Editing a minibinder against a GAF domain

A threonine on one of the target's helices lies at the centre of this site, where an asparagine and two phenylalanines of the starting binder meet. The target is a GAF domain-containing protein from Actinomycetota, and the binder is an 83-residue minibinder. All structures and binding effects here are computed rather than measured, and they may be mistaken.

Target: MRGLQDPTERRHVVDMEVSVDNHPRILTEIDAILEGLLRETGASRVTLRQDVPGDYAFPVSHEALAPGVGSLREERTVDLRKQPVVRELQQGRQVIQPDTRAAFDDPAFQAMLATYGGLAAQIVTPVFSGERLAAIVSLHQLGEPREWTEDEVAACTAAASHVAAQL

Starting binder: MSEEEKLRRALIMAVVNQRFIKAGGKPSKKLIEKFKELVKKMKAKGSLMQEAYNDEKAMKKGEELVEEDPDAKEFLKELEKLS

Predicted structure:
Amino acid sequence: MRGLQDPTERRHVVDMEVSVDNHPRILTEIDAILEGLLRETGASRVTLRQDVPGDYAFPVSHEALAPGVGSLREERTVDLRKQPVVRELQQGRQVIQPDTRAAFDDPAFQAMLATYGGLAAQIVTPVFSGERLAAIVSLHQLGEPREWTEDEVAACTAAASHVAAQL
Amino acid sequence: MSEEEKLRRALIMAVVNQRFIKAGGKPSKKLIEKFKELVKKMKAKGSLMQEAYNDEKAMKKGEELVEEDPDAKEFLKELEKLS
Repeated sequence: MRGLQDPTERRHVVDMEVSVDNHPRILTEIDAILEGLLRETGASRVTLRQDVPGDYAFPVSHEALAPGVGSLREERTVDLRKQPVVRELQQGRQVIQPDTRAAFDDPAFQAMLATYGGLAAQIVTPVFSGERLAAIVSLHQLGEPREWTEDEVAACTAAASHVAAQL
Repeated sequence: MSEEEKLRRALIMAVVNQRFIKAGGKPSKKLIEKFKELVKKMKAKGSLMQEAYNDEKAMKKGEELVEEDPDAKEFLKELEKLS
């Protein structure tokens, strides 16, 4: 019964409520992809940013967080269009940074690291629609630098491909 | 594995990874699993792949090497069907 996957009539996640303070959220396929990537890598945060024409560039639309990690959904001060990372992504280059503090000598990038809660290592993967950079999948490690394995790099690429299929 | 083979694998996988990213489209789950199998087989080091991305001559060499590696070539043929 594979053909039923989409119909969905709406993807539907059934959750049990544990307390009155917890309201189950409706999980999307994108949420599942990001949660899977977070779990597979043991990283601090995974974000999906999508290009919204005529808006502040690349707002966070989806996010998976390890316990205690701050959300970037409400962050509005970093202009992604000026970041050296985005220039690399537009060339189709995945950005792999085991130590973000040493990655770019660029003041806007250095200020962004502080805003992102001590971002110390990252893998950033572009999602294209034709020639357009349509979305950005970011894997964040906070606190300490981190050497990325080939499996972790590929996991980010695969997650970005799964995301592309849902956009 | 020799240093030459480590570099060869990193160049191949830098090209494969970049083409997979740039293809866009909506890859099937089977294609993504084939990609993961190729990654595990090649065992390319991420640091060497990053160096390749930043070196035009390295990427050009990688383009030649993917045509000589049967596993990478087969994956890229499947990927091309997306576009």

That threonine is Thr157. Its helix also presents Glu150, Ala154, Ala158 and Ser161, with strands carrying Ile96 and Phe128 nearby. The binder's first helix lies over Thr157 and Phe128, its second follows the target helix, and its third reaches Ile96. Each mutant is built on and compared with the best design so far, called the reference. Edited residues always belong to the binder.

The first mutant is Q18K, in helix 1, where Gln18 grazes target Gln91, Gly92 and Arg93. The predicted verdict is a loss. Lysine rests on Gly92, and binder Lys22 picks up target Phe128, but a positive charge near the target's Arg93 may cost more than these contacts return.

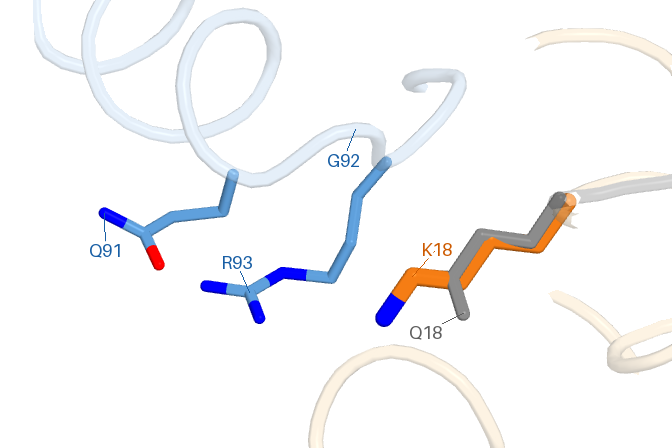
Q18K beside target Gln91, Gly92 and Arg93, with the old side chain gray, the new one orange and target residues blue. These views use one predicted model apiece and draw its polar contacts as dashes; some don't hold up in repeat predictions, and the text doesn't count them.

K22L replaces a helix 1 lysine that lies against target Gly92. With this edit, the reference is expected to be matched as a binder. Leucine keeps Gly92 and adds Phe128, while binder Ile21 loses target Gln94, perhaps an even trade. The reference stays.

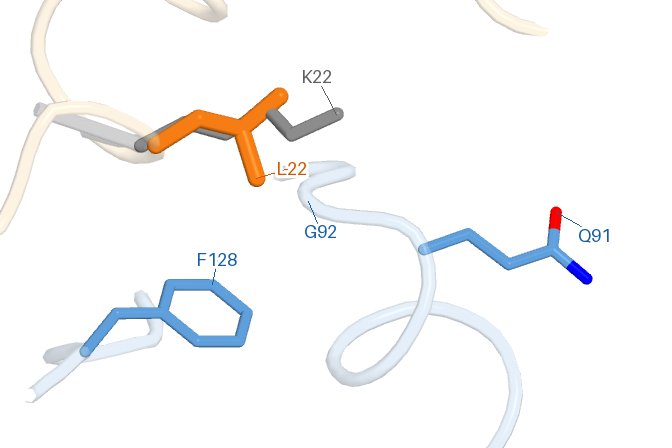
K22L with target Gln91, Gly92 and Phe128.

N17D and K22S come together in helix 1. Asn17 hydrogen-bonds to target Gln94 and Thr157, and Lys22 touches Gly92. This mutant may well bind far less tightly than the reference, according to the prediction. It has no reliable docked position, so its contacts cannot be read. Aspartate lacks asparagine's hydrogen-bond donor and brings a charge into the interface, a plausible cause, though the serine may contribute.

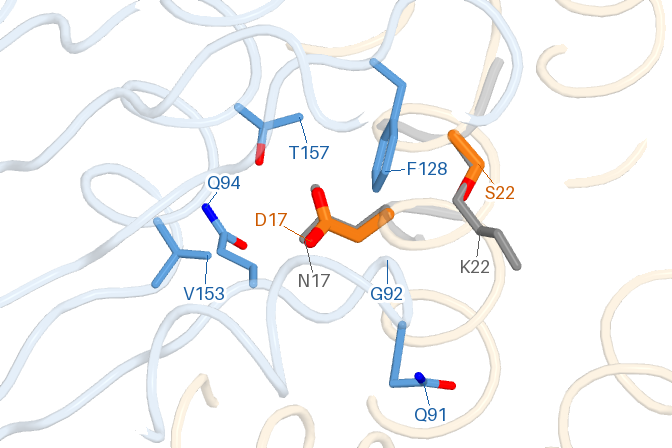
N17D and K22S laid onto the reference pose, with target Gln94, Thr157 and Gly92.

K22V puts a small branched side chain where lysine meets target Gly92. Carrying it, the binder forms a modelled interaction about as strong as the reference's. Valine, like leucine, reaches Gly92 and Phe128, so extra nonpolar contact here seems to buy little.

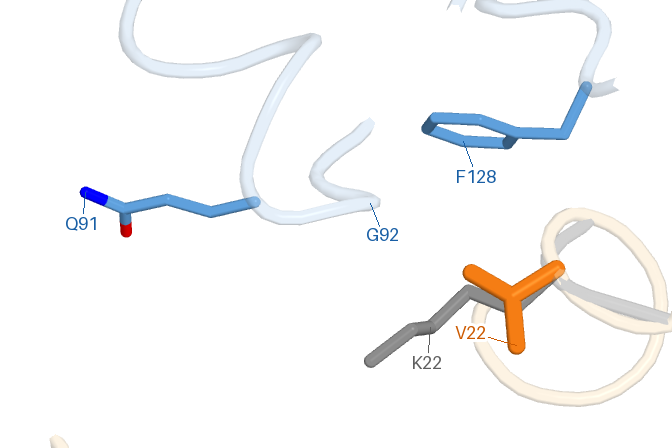
K22V near target Gln91, Gly92 and Phe128.

M49Q and Y53Q both fall in helix 3. Met49 has no lasting contact with the target, and Tyr53 leans on its Ile96. Per the model, the pair probably raises affinity, and it becomes the reference. Gln49 only brushes target Val153, and Gln53 brushes Arg93 and Gln94. Polar amides may suit this partly exposed edge, but such faint contacts neither explain the gain nor show which edit supplies it.

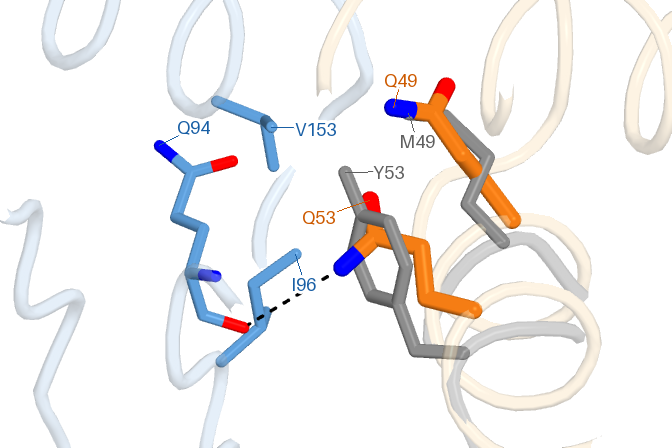
M49Q and Y53Q with target Gln94, Ile96 and Val153.

F20Y and K22Q alter helix 1, where Phe20 now sits against target Thr157 and Ser161, and Lys22 against Gly92. This mutant is predicted to bind less tightly than the reference. All those contacts survive, and tyrosine adds a hydrogen bond to Ser161. Stripping water from its hydroxyl may cost more than the bond repays, although the glutamine's share is unknown.

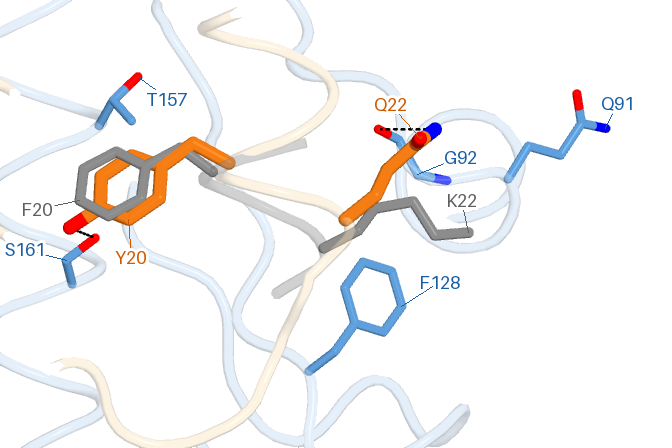
F20Y and K22Q with target Gly92, Thr157 and Ser161.

G46P changes a helix 3 glycine that makes no consistent target contact. The computed verdict is a large gain, and this mutant becomes the reference. Proline nestles against target Thr149, Glu150 and Val153. Binder Lys40 gains a salt bridge to target Asp151 and binder Gln53 settles on target Arg93, though binder Ile21 loses Thr157. The ring probably fills empty space while stiffening the start of the helix, which could help seat its neighbours.

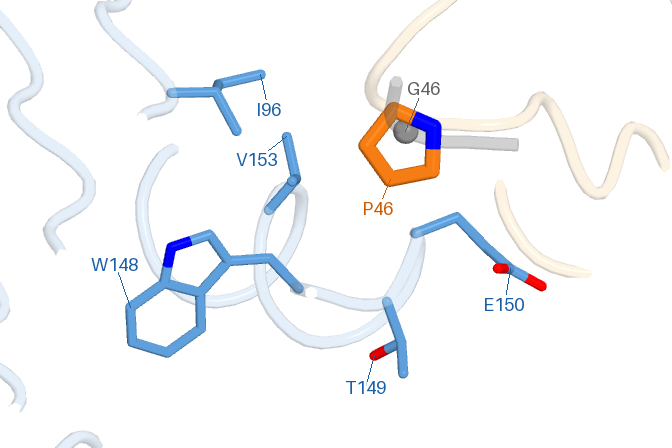
G46P with target Thr149, Glu150 and Val153.

A44H and P46W follow. Ala44, in the loop before helix 3, skims target Glu150, while Pro46 has the three partners just described. If these edits go in, the reference is expected to remain much the better binder. Histidine still only skims Glu150. Tryptophan touches target Ile96, Pro98, Glu150 and Val153, hydrogen-bonds to the Trp148 backbone, and bonds to Glu150 through its own backbone. More contact need not mean better fit: bulk and lost rigidity may outweigh it, though histidine could share the blame.

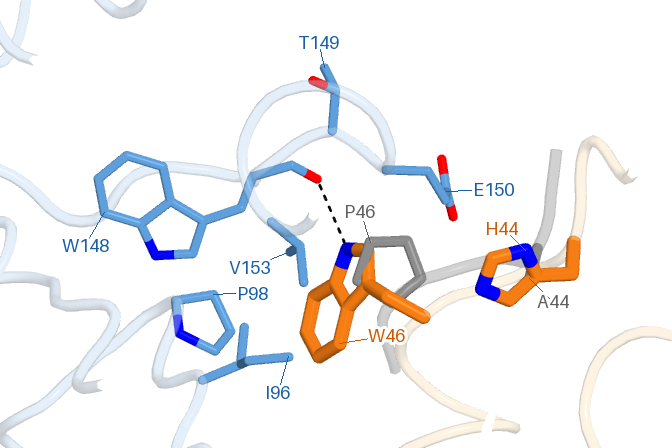
A44H and P46W with target Ile96, Pro98, Trp148, Glu150 and Val153.

K22R lengthens the helix 1 lysine, which in this reference touches target Gly92 and hydrogen-bonds to the Gln91 backbone. On its own, the edit may well leave predicted binding as it is. Arginine exchanges those partners for Phe128 and a salt bridge to target Glu131. An exposed ion pair competes with water, which may explain the small return. The reference keeps lysine.

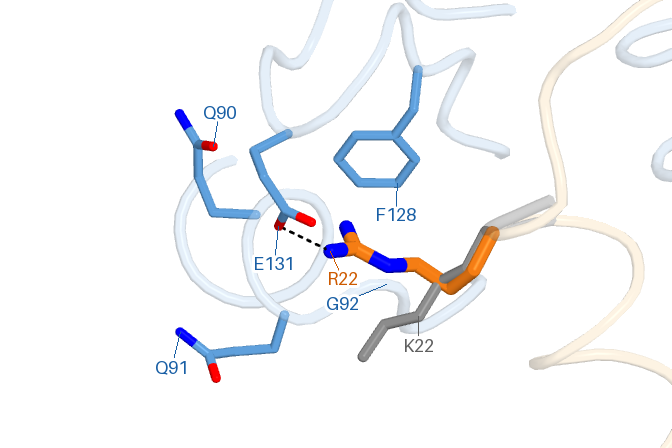
K22R with target Gln91, Gly92, Phe128 and Glu131.

G25W and Q50L affect separate regions. Gly25, in the loop after helix 1, grazes target Ala164. Gln50, in helix 3, lies on target Ile96 and hydrogen-bonds to its backbone. Carrying both edits, the binder forms a far weaker modelled interaction. Tryptophan presses on Ala164, and leucine keeps Ile96 without the hydrogen bond. Binder Lys26, Lys40 and Gln53 lose target Ala165, Asp151 and Arg93, respectively. Such scattered losses suggest a shifted binder, perhaps because the loop needs glycine's flexibility, but the edits are not separated.

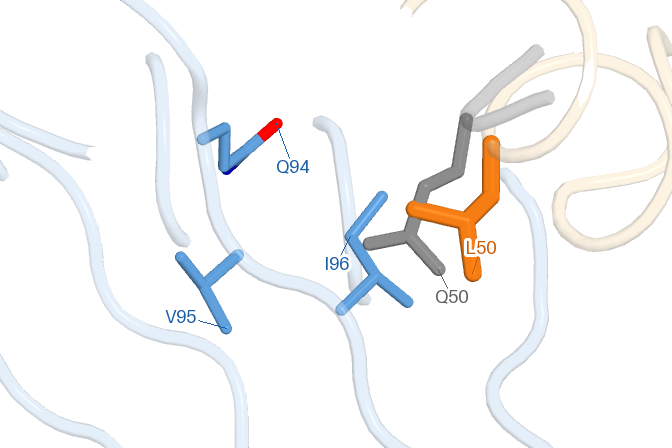
Q50L with target Gln94, Val95 and Ile96.

F20L and K36V involve helices 1 and 2. Phe20 rests on target Thr157, and Lys36 just reaches Ala158. Per the model, affinity probably rises, so both edits enter the reference. Leucine and valine keep those same contacts. Binder Asn17 gains packing against Thr157, while binder Lys22 and Lys26 leave target Gly92 and Ala165. A smaller residue at 20 may let the helix sit closer to the threonine, but valine could also be responsible.

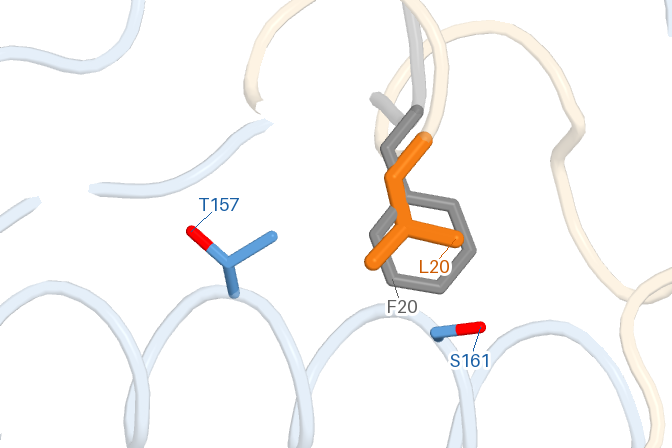
F20L with target Thr157 and Ser161.

F35Y and Q50M change the helix 2 phenylalanine covering target Ala154 and Thr157, and the glutamine bonded to Ile96. The mutant is predicted to bind about as tightly as the reference, which stays. Tyrosine keeps both contacts, methionine touches Ile96 without a hydrogen bond, and binder Gln53 gains target Gln94. Unless the effects cancel, that bond looks dispensable, which casts suspicion on G25W in the earlier pair.

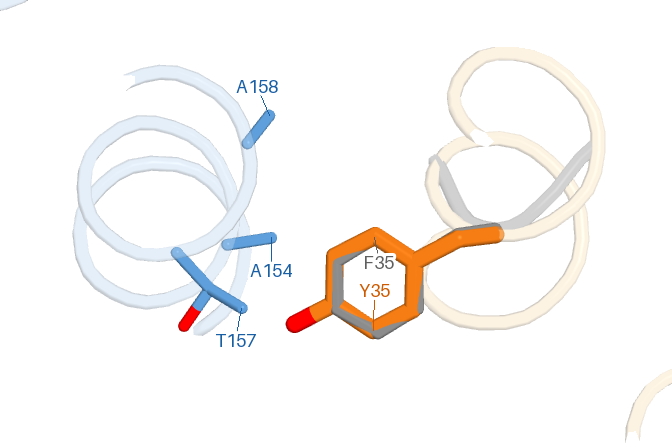
F35Y with target Ala154, Thr157 and Ala158.

A44V enlarges the loop alanine at the fringe of target Glu150. The computed verdict is neutral, and the edit is left out. Valine remains at the fringe, although binder Pro46 adds target Ile96. Position 44 seems too peripheral for a modest enlargement to matter.

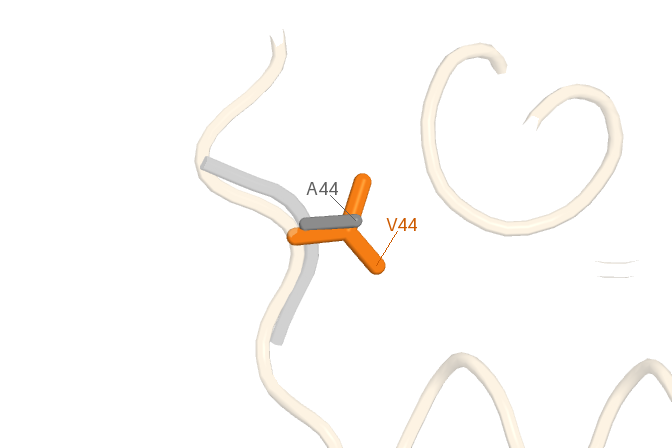
A44V, with no target residue near enough to be drawn.

G24S and P46G come next. Gly24, in the loop after helix 1, lightly touches target Phe128, Ser161 and Ala164, and Pro46 sits on Thr149, Glu150 and Val153. With these edits, the reference is expected to be the far better binder. Serine hydrogen-bonds to the Phe128 backbone, and binder Ile21 regains target Gln94. However, glycine hardly reaches Glu150, and the Lys40 salt bridge and Gln53 contact with target Arg93 disappear. This mirrors G46P, making the missing proline the likely main cause.

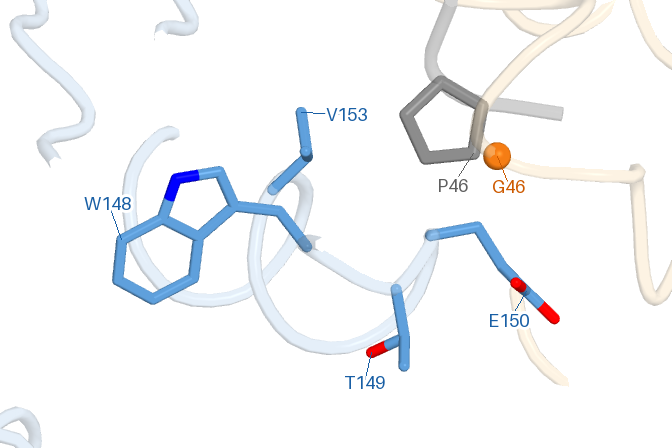
P46G with target Trp148, Thr149, Glu150 and Val153.

K43R and Q50E replace a loop lysine that brushes target Glu150 and the glutamine bonded to Ile96. This mutant may well bind as tightly as the reference in the model, and is not kept. Arginine stays marginal, glutamate lies on Ile96 without the hydrogen bond, and binder Gln53 again gains target Gln94, possibly compensating.

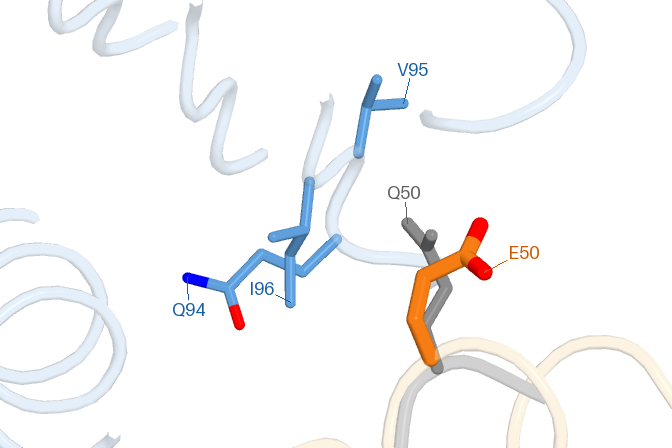
Q50E with target Gln94, Val95 and Ile96.

K29L changes a helix 2 lysine that scarcely meets target His162. Carrying it, the binder forms a predicted interaction that matches the reference's. Leucine makes equally little contact, so charge here appears unimportant, and the reference stands.

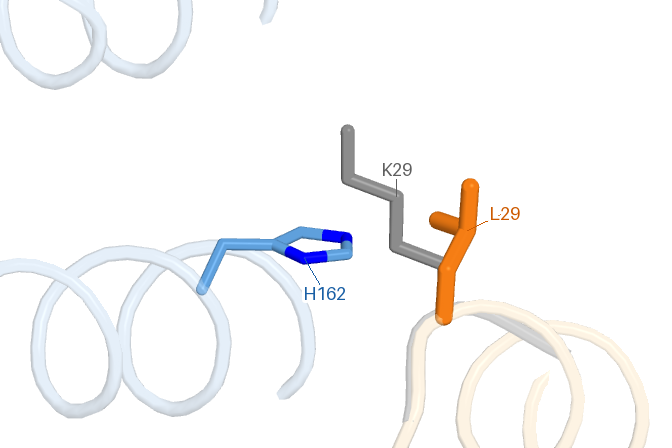
K29L beside target His162.

K29Y and I32V pair that same position with a helix 2 isoleucine lying across target Ala158, Ser161 and His162. Per the model, affinity probably does not change, and neither edit is kept. Tyrosine rests on His162, while the shorter valine loses Ser161. The two may offset each other, or both may matter little.

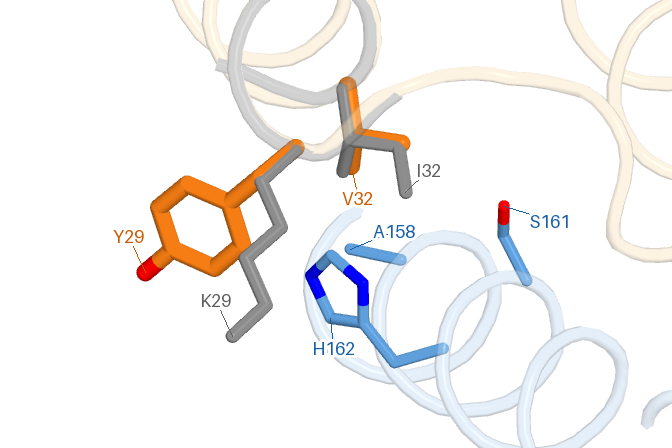
K29Y and I32V with target Ala158, Ser161 and His162.

The best design overall carries F20L, K36V, G46P, M49Q and Y53Q. It is predicted to bind far better than the start, with a confidently modelled interface.

Final binder: MSEEEKLRRALIMAVVNQRLIKAGGKPSKKLIEKFVELVKKMKAKPSLQQEAQNDEKAMKKGEELVEEDPDAKEFLKELEKLS

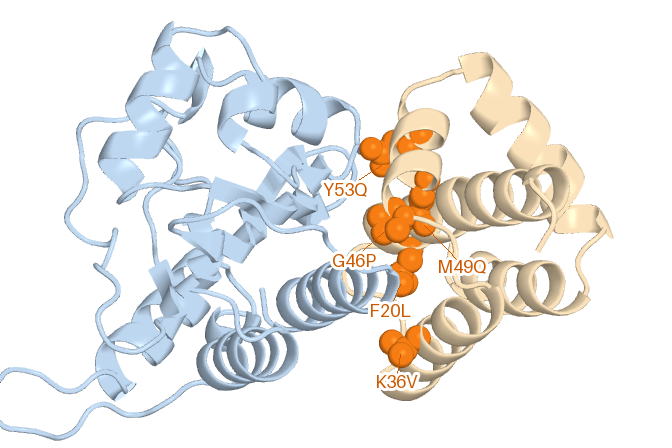
The final complex, with the target pale blue, the binder pale orange and side chains that differ from the start as orange spheres.

The predictions favor a binder that covers the target's Thr157 helix with nonpolar side chains: Leu20 on Thr157, Ile32 on Ala158, Ser161 and His162, an aromatic residue at 35 on Ala154 and Thr157, and Val39 on Glu150 and Ala154. Binder Ile21 covers target Thr125, Pro126 and Phe128. The clearest preference is for a compact, rigid proline at binder position 46, against target Thr149, Glu150 and Val153.

Among the binder's polar residues, the favored arrangement has a neutral Asn17 bonding to target Gln94 and Thr157, Lys40 pairing with target Asp151, and Gln53 meeting target Arg93 and the Gln94 backbone. Position 50 touches target Ile96 and appears to accept glutamine, methionine or glutamate, while 22, 29 and 44 offer little gain with the residues tried. The predictions disfavor lysine at 18 and glycine at 46. On the weaker evidence of paired edits, they also caution against aspartate at 17, tyrosine at 20, and tryptophan at 25 or 46.